The target is a FecR domain-containing protein from Sphingomonadaceae, and the sequence used here may be just one domain of it. The binder is a nanobody, a single antibody domain that usually recognises its target through three loops: CDR1, CDR2 and CDR3. Numbering runs sequentially along each chain as shown, so it won't match standard antibody schemes.

Target sequence: MLSFDQAKLADVAAEFNRYNDHKLVIADSNAAAIRIGGTFQASNVQVFARLLRDAYGLRIDRMGDEVTISS

Starting binder sequence: QVQLQESGGGLVQPGGSLRLSCAASGRTSTIALMGWFRQAPGKGREFVASISGSDGSTDYTDSVKGRFTISRDNAKNTMYLQMNNLKPEDTATYYCARFDLIIGVDYRGIEGHWGQGTQVTVSS

Computed backbone of the complex, before any changes:
């Protein structure tokens, strides 16, 4: 379980990448600066990506071993 | 302040059905996503199904597609998982999760809430 208190999405992605084979890549500075709070399942990057799409309207692109997040 | 309570688990034979419920209590919040996760002994907690708070779209892990259906009743503040054609590999503790939007003046966030789990055992 991972908990964040207004952490930047770039830092949040770095924490998820410690636990997942598919890596989060934050593609632009606007997305990287979004603040994330709360508790999340560390090992399921798919659920986190869906949350980002649904809560913040971010685009999610899957390419090989990478999940790219852009605004 | 949001509390989640699962119910509906139990022992069932292969091919059987169960319906899990997740009732929410506490303060009213805007829901970003609701879902079900499961954890078998010695394994990590894995995604099963989700339903979007914004448009009601659903997503399922491949192994349950066509067998499980997630739904919600907003009037009762309750989420359901209908599980049909259960298999021994579905045996796990099932957890409901709810991810709420928190919107402040300077802050956007998601706040995750989890139930304590309900046991589903599929065995002959």
């Amino acid at each position: 379980m991972l908990s964040f208190d207004q952490a930047k999405l770039a830092d949040v992605a770095a924490e998820f990448n410690r636990y997942n084979d598919h890596k989060l890549v934050i593609a632009d500075s606007n997305a990287a600066a979004i603040r994330i709070g709360g508790t999340f399942q560390a090992s399921n990057v798919q659920v986190f990506a869906r949350l980002l799409r649904d809560a913040y309207g971010l685009r999610i692109d899957r390419m090989g071993d990478e999940v790219t997040i852009s605004s | 302040q949001v509390q989640l309570q699962e119910s509906g688990g139990g022992l069932v034979q292969p091919g059987g059905s169960l319906r899990l419920s997740c009732a929410a209590s506490g303060r009213t919040s805007t829901i970003a996503l609701m879902g079900w996760f499961r954890q078998a002994p010695g394994k990590g907690r894995e995604f099963v199904a989700s339903i979007s708070g914004s448009d009601g779209s659903t997503d399922y892990t491949d192994s349950v597609k066509g067998r499980f259906t997630i739904s919600r009743d907003n009037a009762k503040n309750t989420m359901y998982l209908q599980m049909n054609n259960l298999k021994p590999e579905d045996t796990a503790t099932y957890y409901c999760a709810r991810f709420d939007l928190i919107i402040g003046v300077d802050y956007r966030g998601i706040e995750g809430h989890w139930g304590q789990g309900t046991q589903v055992t599929v065995s002959s």

Every structure and every binding outcome described here was computed by a prediction model; nothing was measured in a laboratory.

The starting design has no reliably predicted placement on the target, so no contact can be assigned to any of its residues. It serves as the first baseline. Each variant is compared with the baseline of the moment and replaces it only if it is predicted to be better.

## T58Y, D59Q, F99E and R108Y

What verdict would you give T58Y, D59Q, F99E and R108Y, made together on the starting design, for binding the target? The first two mutations are in CDR2, the others in CDR3.

Result: Unfavourable; predicted binding goes down, and the baseline stays as it was.

Neither the old residues nor the new ones have a dependable position against the target, so the contacts can't explain the drop. With four mutations made at once, none can be singled out. F99E does replace a large aromatic side chain with a negatively charged one, which makes position 99 worth testing alone.

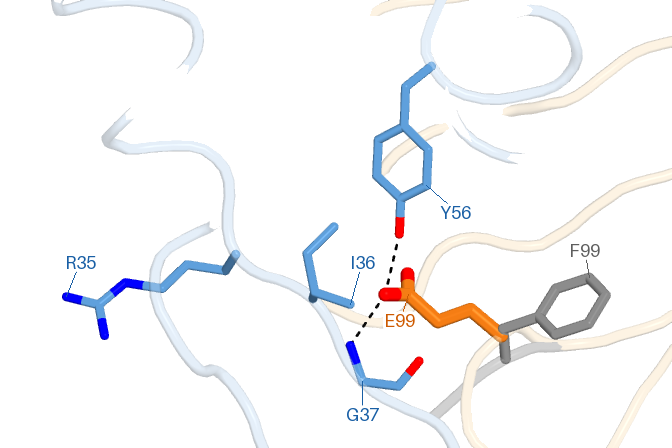
Close-up of F99E, with the old side chain gray, the new one orange and target residues R35, I36, G37 and Y56 blue; the old binder is laid onto the new pose. Here and below, any dashes link polar atoms that lie close in one sampled model; the discussion ignores those that don't recur across predictions.

## L33Y

Summarise the binding consequence of the L33Y variant, a single CDR1 mutation on the starting design.

Result: Reduced binding, by prediction. The starting design remains the baseline.

L33Y exchanges a greasy, flexible side chain for a larger aromatic one carrying a hydroxyl. Neither version is placed reliably, so the model offers no contact-based reason for the decline.

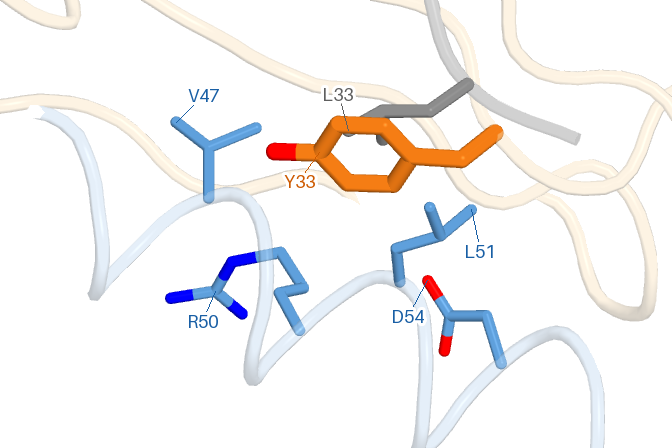
Close-up of L33Y, with target residues V47, R50, L51 and D54.

## F99V

Is the F99V variant, one CDR3 mutation on the starting design, worse at binding than the baseline?

Result: No, it's far better in the prediction, and it becomes the new baseline.

The complex now has a well-defined predicted arrangement. V99 nestles against L51 and A55 on a target helix, whereas F99 had no assignable contact. Valine is nonpolar like phenylalanine but much smaller, so a likely reading is that this part of the helix suits a compact, greasy side chain.

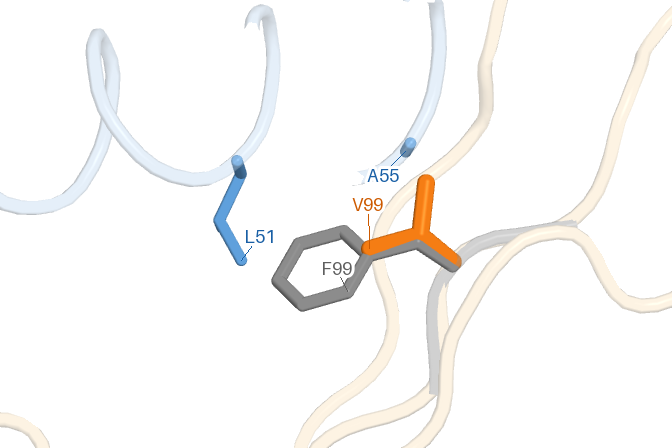
Close-up of F99V beside target residues L51 and A55, with the old binder laid onto the new pose.

## D55G, V99F, R108Q and E111T

Do D55G in CDR2 and V99F, R108Q and E111T in CDR3, made together, hurt the binder's predicted binding?

Result: Yes, they hurt it badly. The baseline keeps V99.

In the baseline, V99 meets target L51 and A55, R108 pairs backbone to backbone with R35 and rests on Y56, and E111 lies against G37. D55 has no steady contact. In the variant, none of these positions is reliably placed. V99F restores the starting residue, and the previous comparison shows that this change alone accounts for a large predicted loss. The shares of the other three remain unknown.

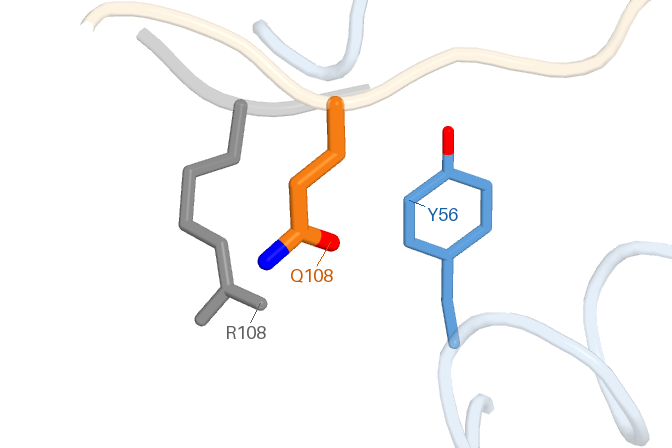
Close-up of R108Q, with target residue Y56.

## E111R

Is E111R, a lone CDR3 mutation on the V99 baseline, something I'd regret ordering, binding-wise?

Result: Probably; predicted binding gets much worse, and E111 stays.

E111 sits against target G37, a contact the variant no longer shows dependably. The mutation reverses the side chain's charge, but G37 has no charged side chain to favour either sign. The contacts therefore don't explain why the loss is so large.

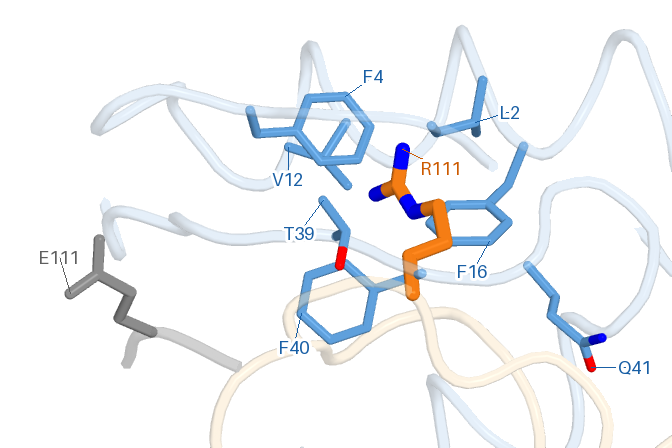
Close-up of E111R, with the variant laid onto the earlier design's pose and target residues L2, F4, V12, F16, T39, F40 and Q41 shown.

## Y107R

How does Y107R, also in CDR3, alter the way the binder recognises the target?

Result: Predicted recognition worsens sharply. The baseline is unchanged.

Y107 makes a hydrogen bond to target Q6 and lies against both Q6 and R35. The variant has no reliable placement. Arginine gives up the aromatic ring and brings positive charge towards R35, which is also positive, so repulsion may contribute to the loss.

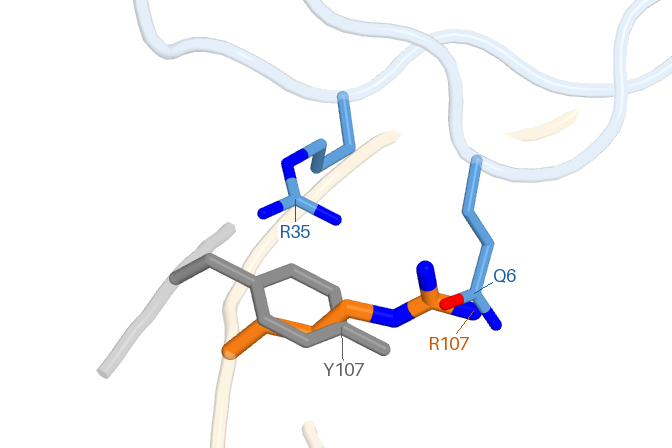
Close-up of Y107R, with target residues Q6 and R35 and the variant laid onto the earlier design's pose.

## I110W

What verdict would you give I110W, a single CDR3 mutation, for binding the target?

Result: Strongly unfavourable; predicted binding goes down, and I110 is retained.

I110 does two jobs in the baseline. Its backbone hydrogen-bonds with the backbones of target R35 and G37, while its side chain fits against I36, L52 and Y56. Tryptophan is also largely nonpolar, but far bulkier. Lack of room for that bulk is a reasonable inference.

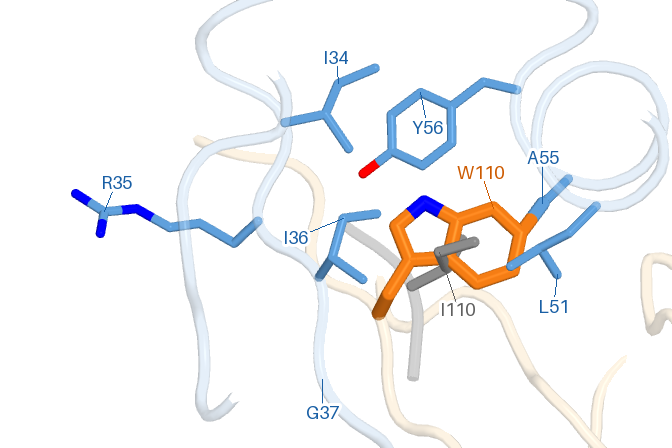
Close-up of I110W, with target residues I34, R35, I36, G37, L51, A55 and Y56.

## Y107E, G109L, I110W and G112H

Summarise the binding consequence of combining Y107E, G109L, I110W and G112H, all in CDR3.

Result: Greatly reduced binding, by prediction. None of the four is kept.

The baseline has Y107 on Q6 and R35, G109 only lightly touching I34, R35 and Y56, and I110 paired with R35 and G37. G112 adds backbone hydrogen bonds with G37 and T39. No position among the four is dependably placed in the variant. I110W alone already gives a large predicted loss; what the other three contribute can't be separated.

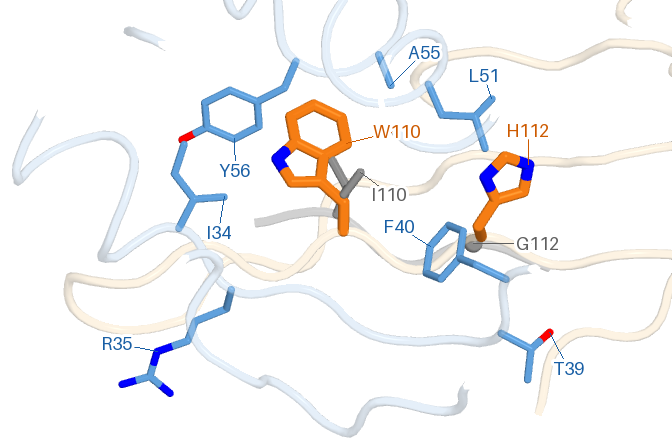
Close-up of I110W and G112H, with target residues I34, R35, T39, F40, L51, A55 and Y56 and the variant laid onto the earlier design's pose.

## I110E

Is the I110E variant worse at binding than the baseline?

Result: Yes, much worse in the prediction. I110 stays in place.

The isoleucine side chain rests on I36, L52 and Y56, a mostly greasy setting. Glutamate is charged and would probably be poorly matched there. I110W had kept much of the nonpolar character but added bulk; this mutation introduces charge, and neither is predicted to work.

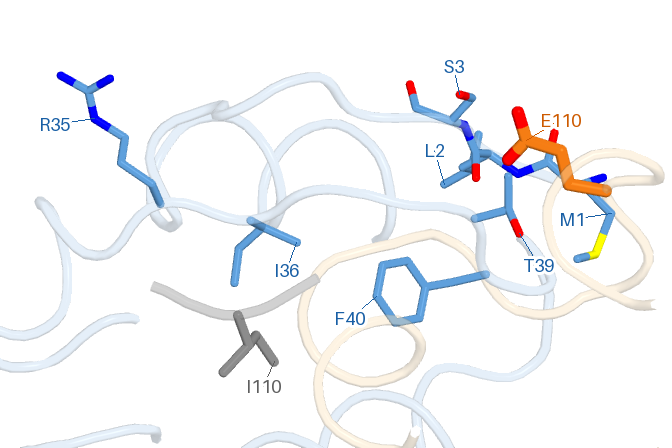
Close-up of I110E, with target residues M1, L2, S3, R35, I36, T39 and F40 and the variant laid onto the earlier design's pose.

## D59Y, V99W, Y107M and G112L

Does combining D59Y in CDR2 with V99W, Y107M and G112L in CDR3 hurt the binder's binding?

Result: Yes, the prediction is far worse, and the baseline is not replaced.

Before the change, D59 forms a salt bridge with target R50, V99 rests on L51 and A55, Y107 engages Q6 and R35, and G112 bonds through its backbone to G37 and T39. The variant retains none of these reliably. V99W puts a very large side chain where compact valine had fitted, which may be part of the problem, but the blame can't be divided among the four.

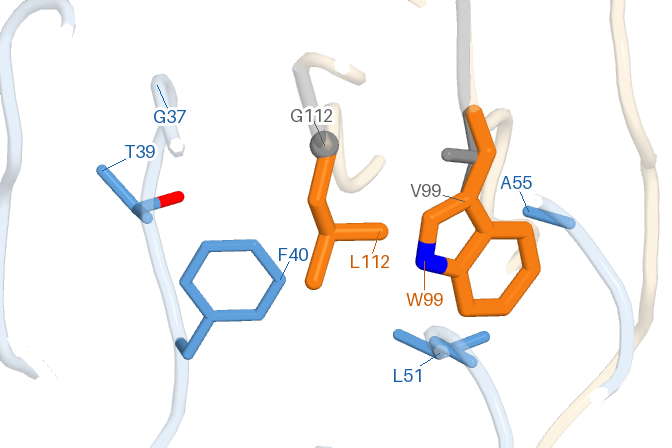
Close-up of G112L and V99W, with target residues G37, T39, F40, L51 and A55 and the variant laid onto the earlier design's pose.

## A32Y

Is A32Y, one CDR1 mutation, something I'd regret ordering, binding-wise?

Result: Probably; predicted binding becomes far worse. A32 remains.

A32 is a small residue resting on target A55, also small. Tyrosine is much larger, and the variant loses its well-defined placement. Crowding at this close contact is the likely reason.

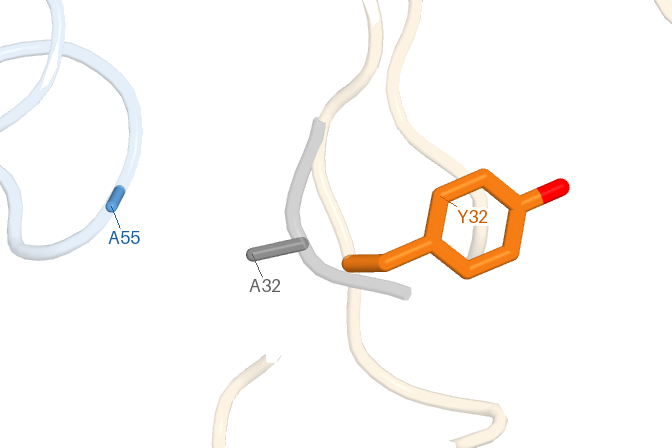
Close-up of A32Y, with target residue A55.

## G112A

How does G112A, a single CDR3 mutation, alter the way the binder recognises the target?

Result: Predicted recognition improves, and A112 joins V99 in the new baseline.

G112 had backbone hydrogen bonds with G37 and T39. A112 keeps the one with G37, loses the one with T39, and touches F40. Elsewhere, the backbones of R45 and I110 gain hydrogen bonds to Q41 and Q6 respectively, and E111 gains one to Q6, while I110 no longer contacts L52. Alanine's small nonpolar side chain probably suits F40, though the wider rearrangement may matter too.

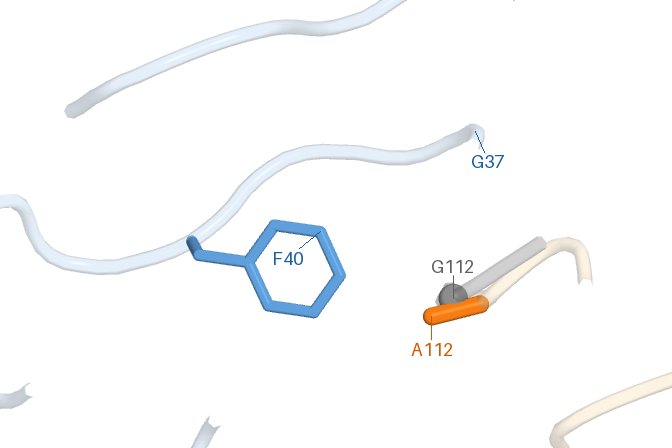
Close-up of G112A, with target residues G37 and F40.

## R108Q

What verdict would you give R108Q, now tested alone on the A112 baseline, for binding the target?

Result: Neutral; predicted binding is flat, and R108 is kept.

Both residues pair backbone to backbone with R35 and lie against Y56. Q108 also gains a hydrogen bond to Y56, without a predicted benefit. The shared contacts may explain the similar outcome, and they suggest that positive charge isn't essential here.

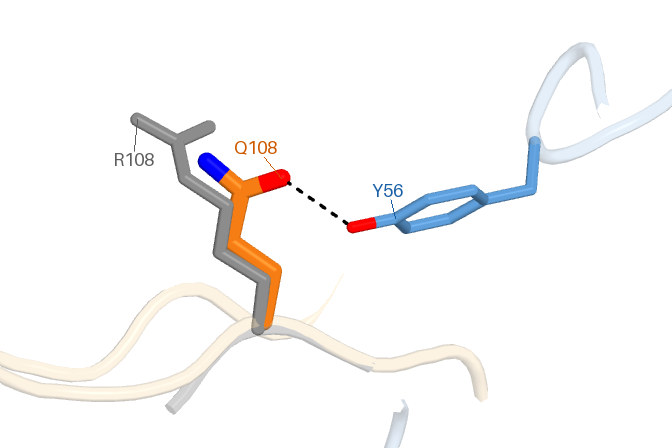
Close-up of R108Q, with target residue Y56.

## D59N

Summarise the binding consequence of the D59N variant, a single CDR2 mutation.

Result: Essentially unaltered binding, by prediction. D59 stays in the baseline.

D59 forms a salt bridge with target R50. Asparagine is similar in size but uncharged, and N59 makes no steady contact. Losing the charge pair without a predicted penalty suggests that it adds little in this design.

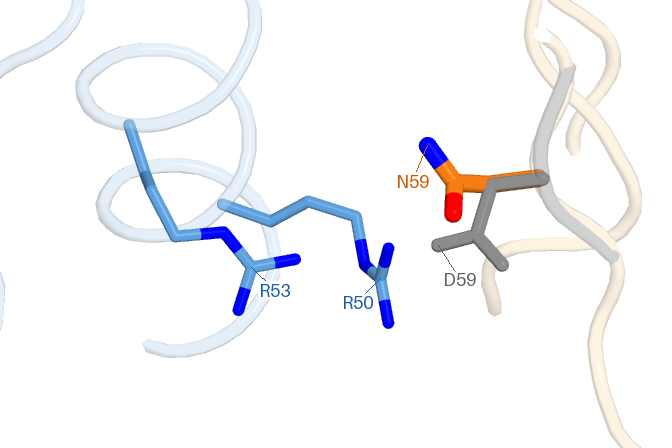
Close-up of D59N, with target residues R50 and R53.

## L101R, D106R, Y107R and E111R

Is the variant combining L101R, D106R, Y107R and E111R, all in CDR3, worse at binding than the baseline?

Result: No, it's predicted to be better, and all four mutations are carried forward.

R101 still lies against Y56, as L101 did. D106 had no steady contact, and R106 has none either. Y107 had rested on R35; R107 places like charge near it. E111 gives up its hydrogen bond to Q6, while R111 forms a salt bridge with D5 and still meets G37. I110 gains contact with A55 but loses its backbone bond to Q6, and R108 no longer rests on Y56.

The new salt bridge is a plausible contributor, but the gain belongs to the set. E111R and Y107R each looked harmful alone on the earlier baseline, so context appears to matter.

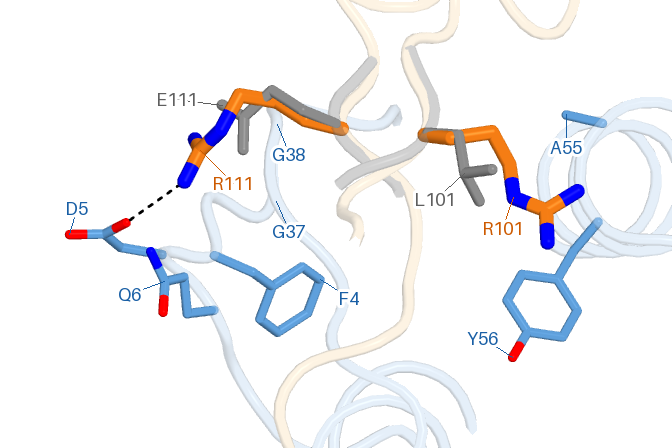
Close-up of E111R and L101R, with target residues F4, D5, Q6, G37, G38, A55 and Y56.

## G109L

Does G109L, a single CDR3 mutation on the arginine-bearing baseline, hurt the binder's binding?

Result: Yes, predicted binding falls sharply, and G109 is retained.

G109 only grazes I34, R35 and Y56. L109 makes fuller contact with Q6, R35 and I36, yet I110 loses A55 and R111 loses its salt bridge with D5. The added bulk may disturb these neighbours, so more contact at one position need not mean better predicted binding overall.

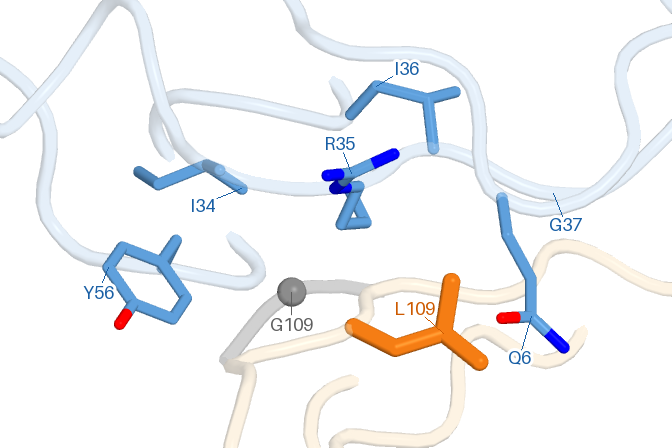
Close-up of G109L, with target residues Q6, I34, R35, I36, G37 and Y56.

## The design that emerges

The overall best is the variant carrying F99V, L101R, D106R, Y107R, E111R and G112A. It is predicted to be far better than the starting design, with a clearly defined interface.

Final binder sequence: QVQLQESGGGLVQPGGSLRLSCAASGRTSTIALMGWFRQAPGKGREFVASISGSDGSTDYTDSVKGRFTISRDNAKNTMYLQMNNLKPEDTATYYCARVDRIIGVRRRGIRAHWGQGTQVTVSS

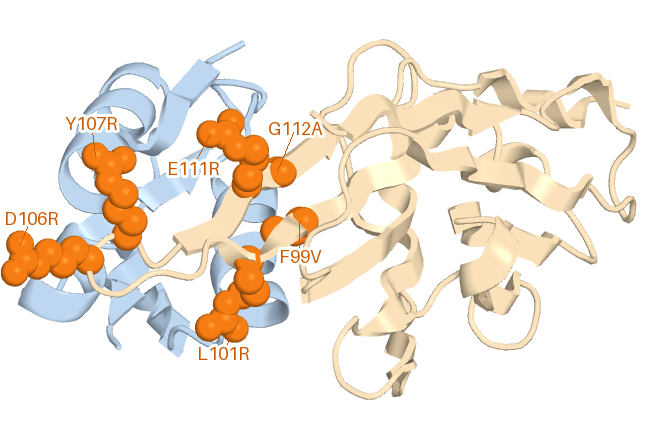
The whole final complex, with the target pale blue, the binder pale orange and the side chains that differ from the start as orange spheres.

## What this target wants from a binder

The predictions favor a CDR3 that pairs with the target strand through its backbone and fills the neighbouring greasy surface with compact side chains. I110 is central: it pairs with R35 and G37 and rests on I36, A55 and Y56. Keep it nonpolar and moderate in size; tryptophan and glutamate are both predicted to fail there.

At position 99, valine suits L51 and A55, while phenylalanine is much poorer. The charged and larger alternatives, glutamate and tryptophan, appeared only in losing combinations. At 32, small alanine is favoured beside A55. At 112, alanine improves on glycine and meets F40; histidine and leucine were tried only in unsuccessful groups. Glycine is favoured at 109.

Charge needs more caution. Arginine at 111 can reach D5, but it is predicted to help only as part of a set that followed G112A. Arginine at 107 shows the same dependence on context and sits near like-charged R35. Position 108 accepts arginine or glutamine, and the D59 salt bridge with R50 seems dispensable.

Above all, the predictions favor avoiding bulk where the fit is close, and judging a mutation by what happens to its neighbours as well as by its own contacts.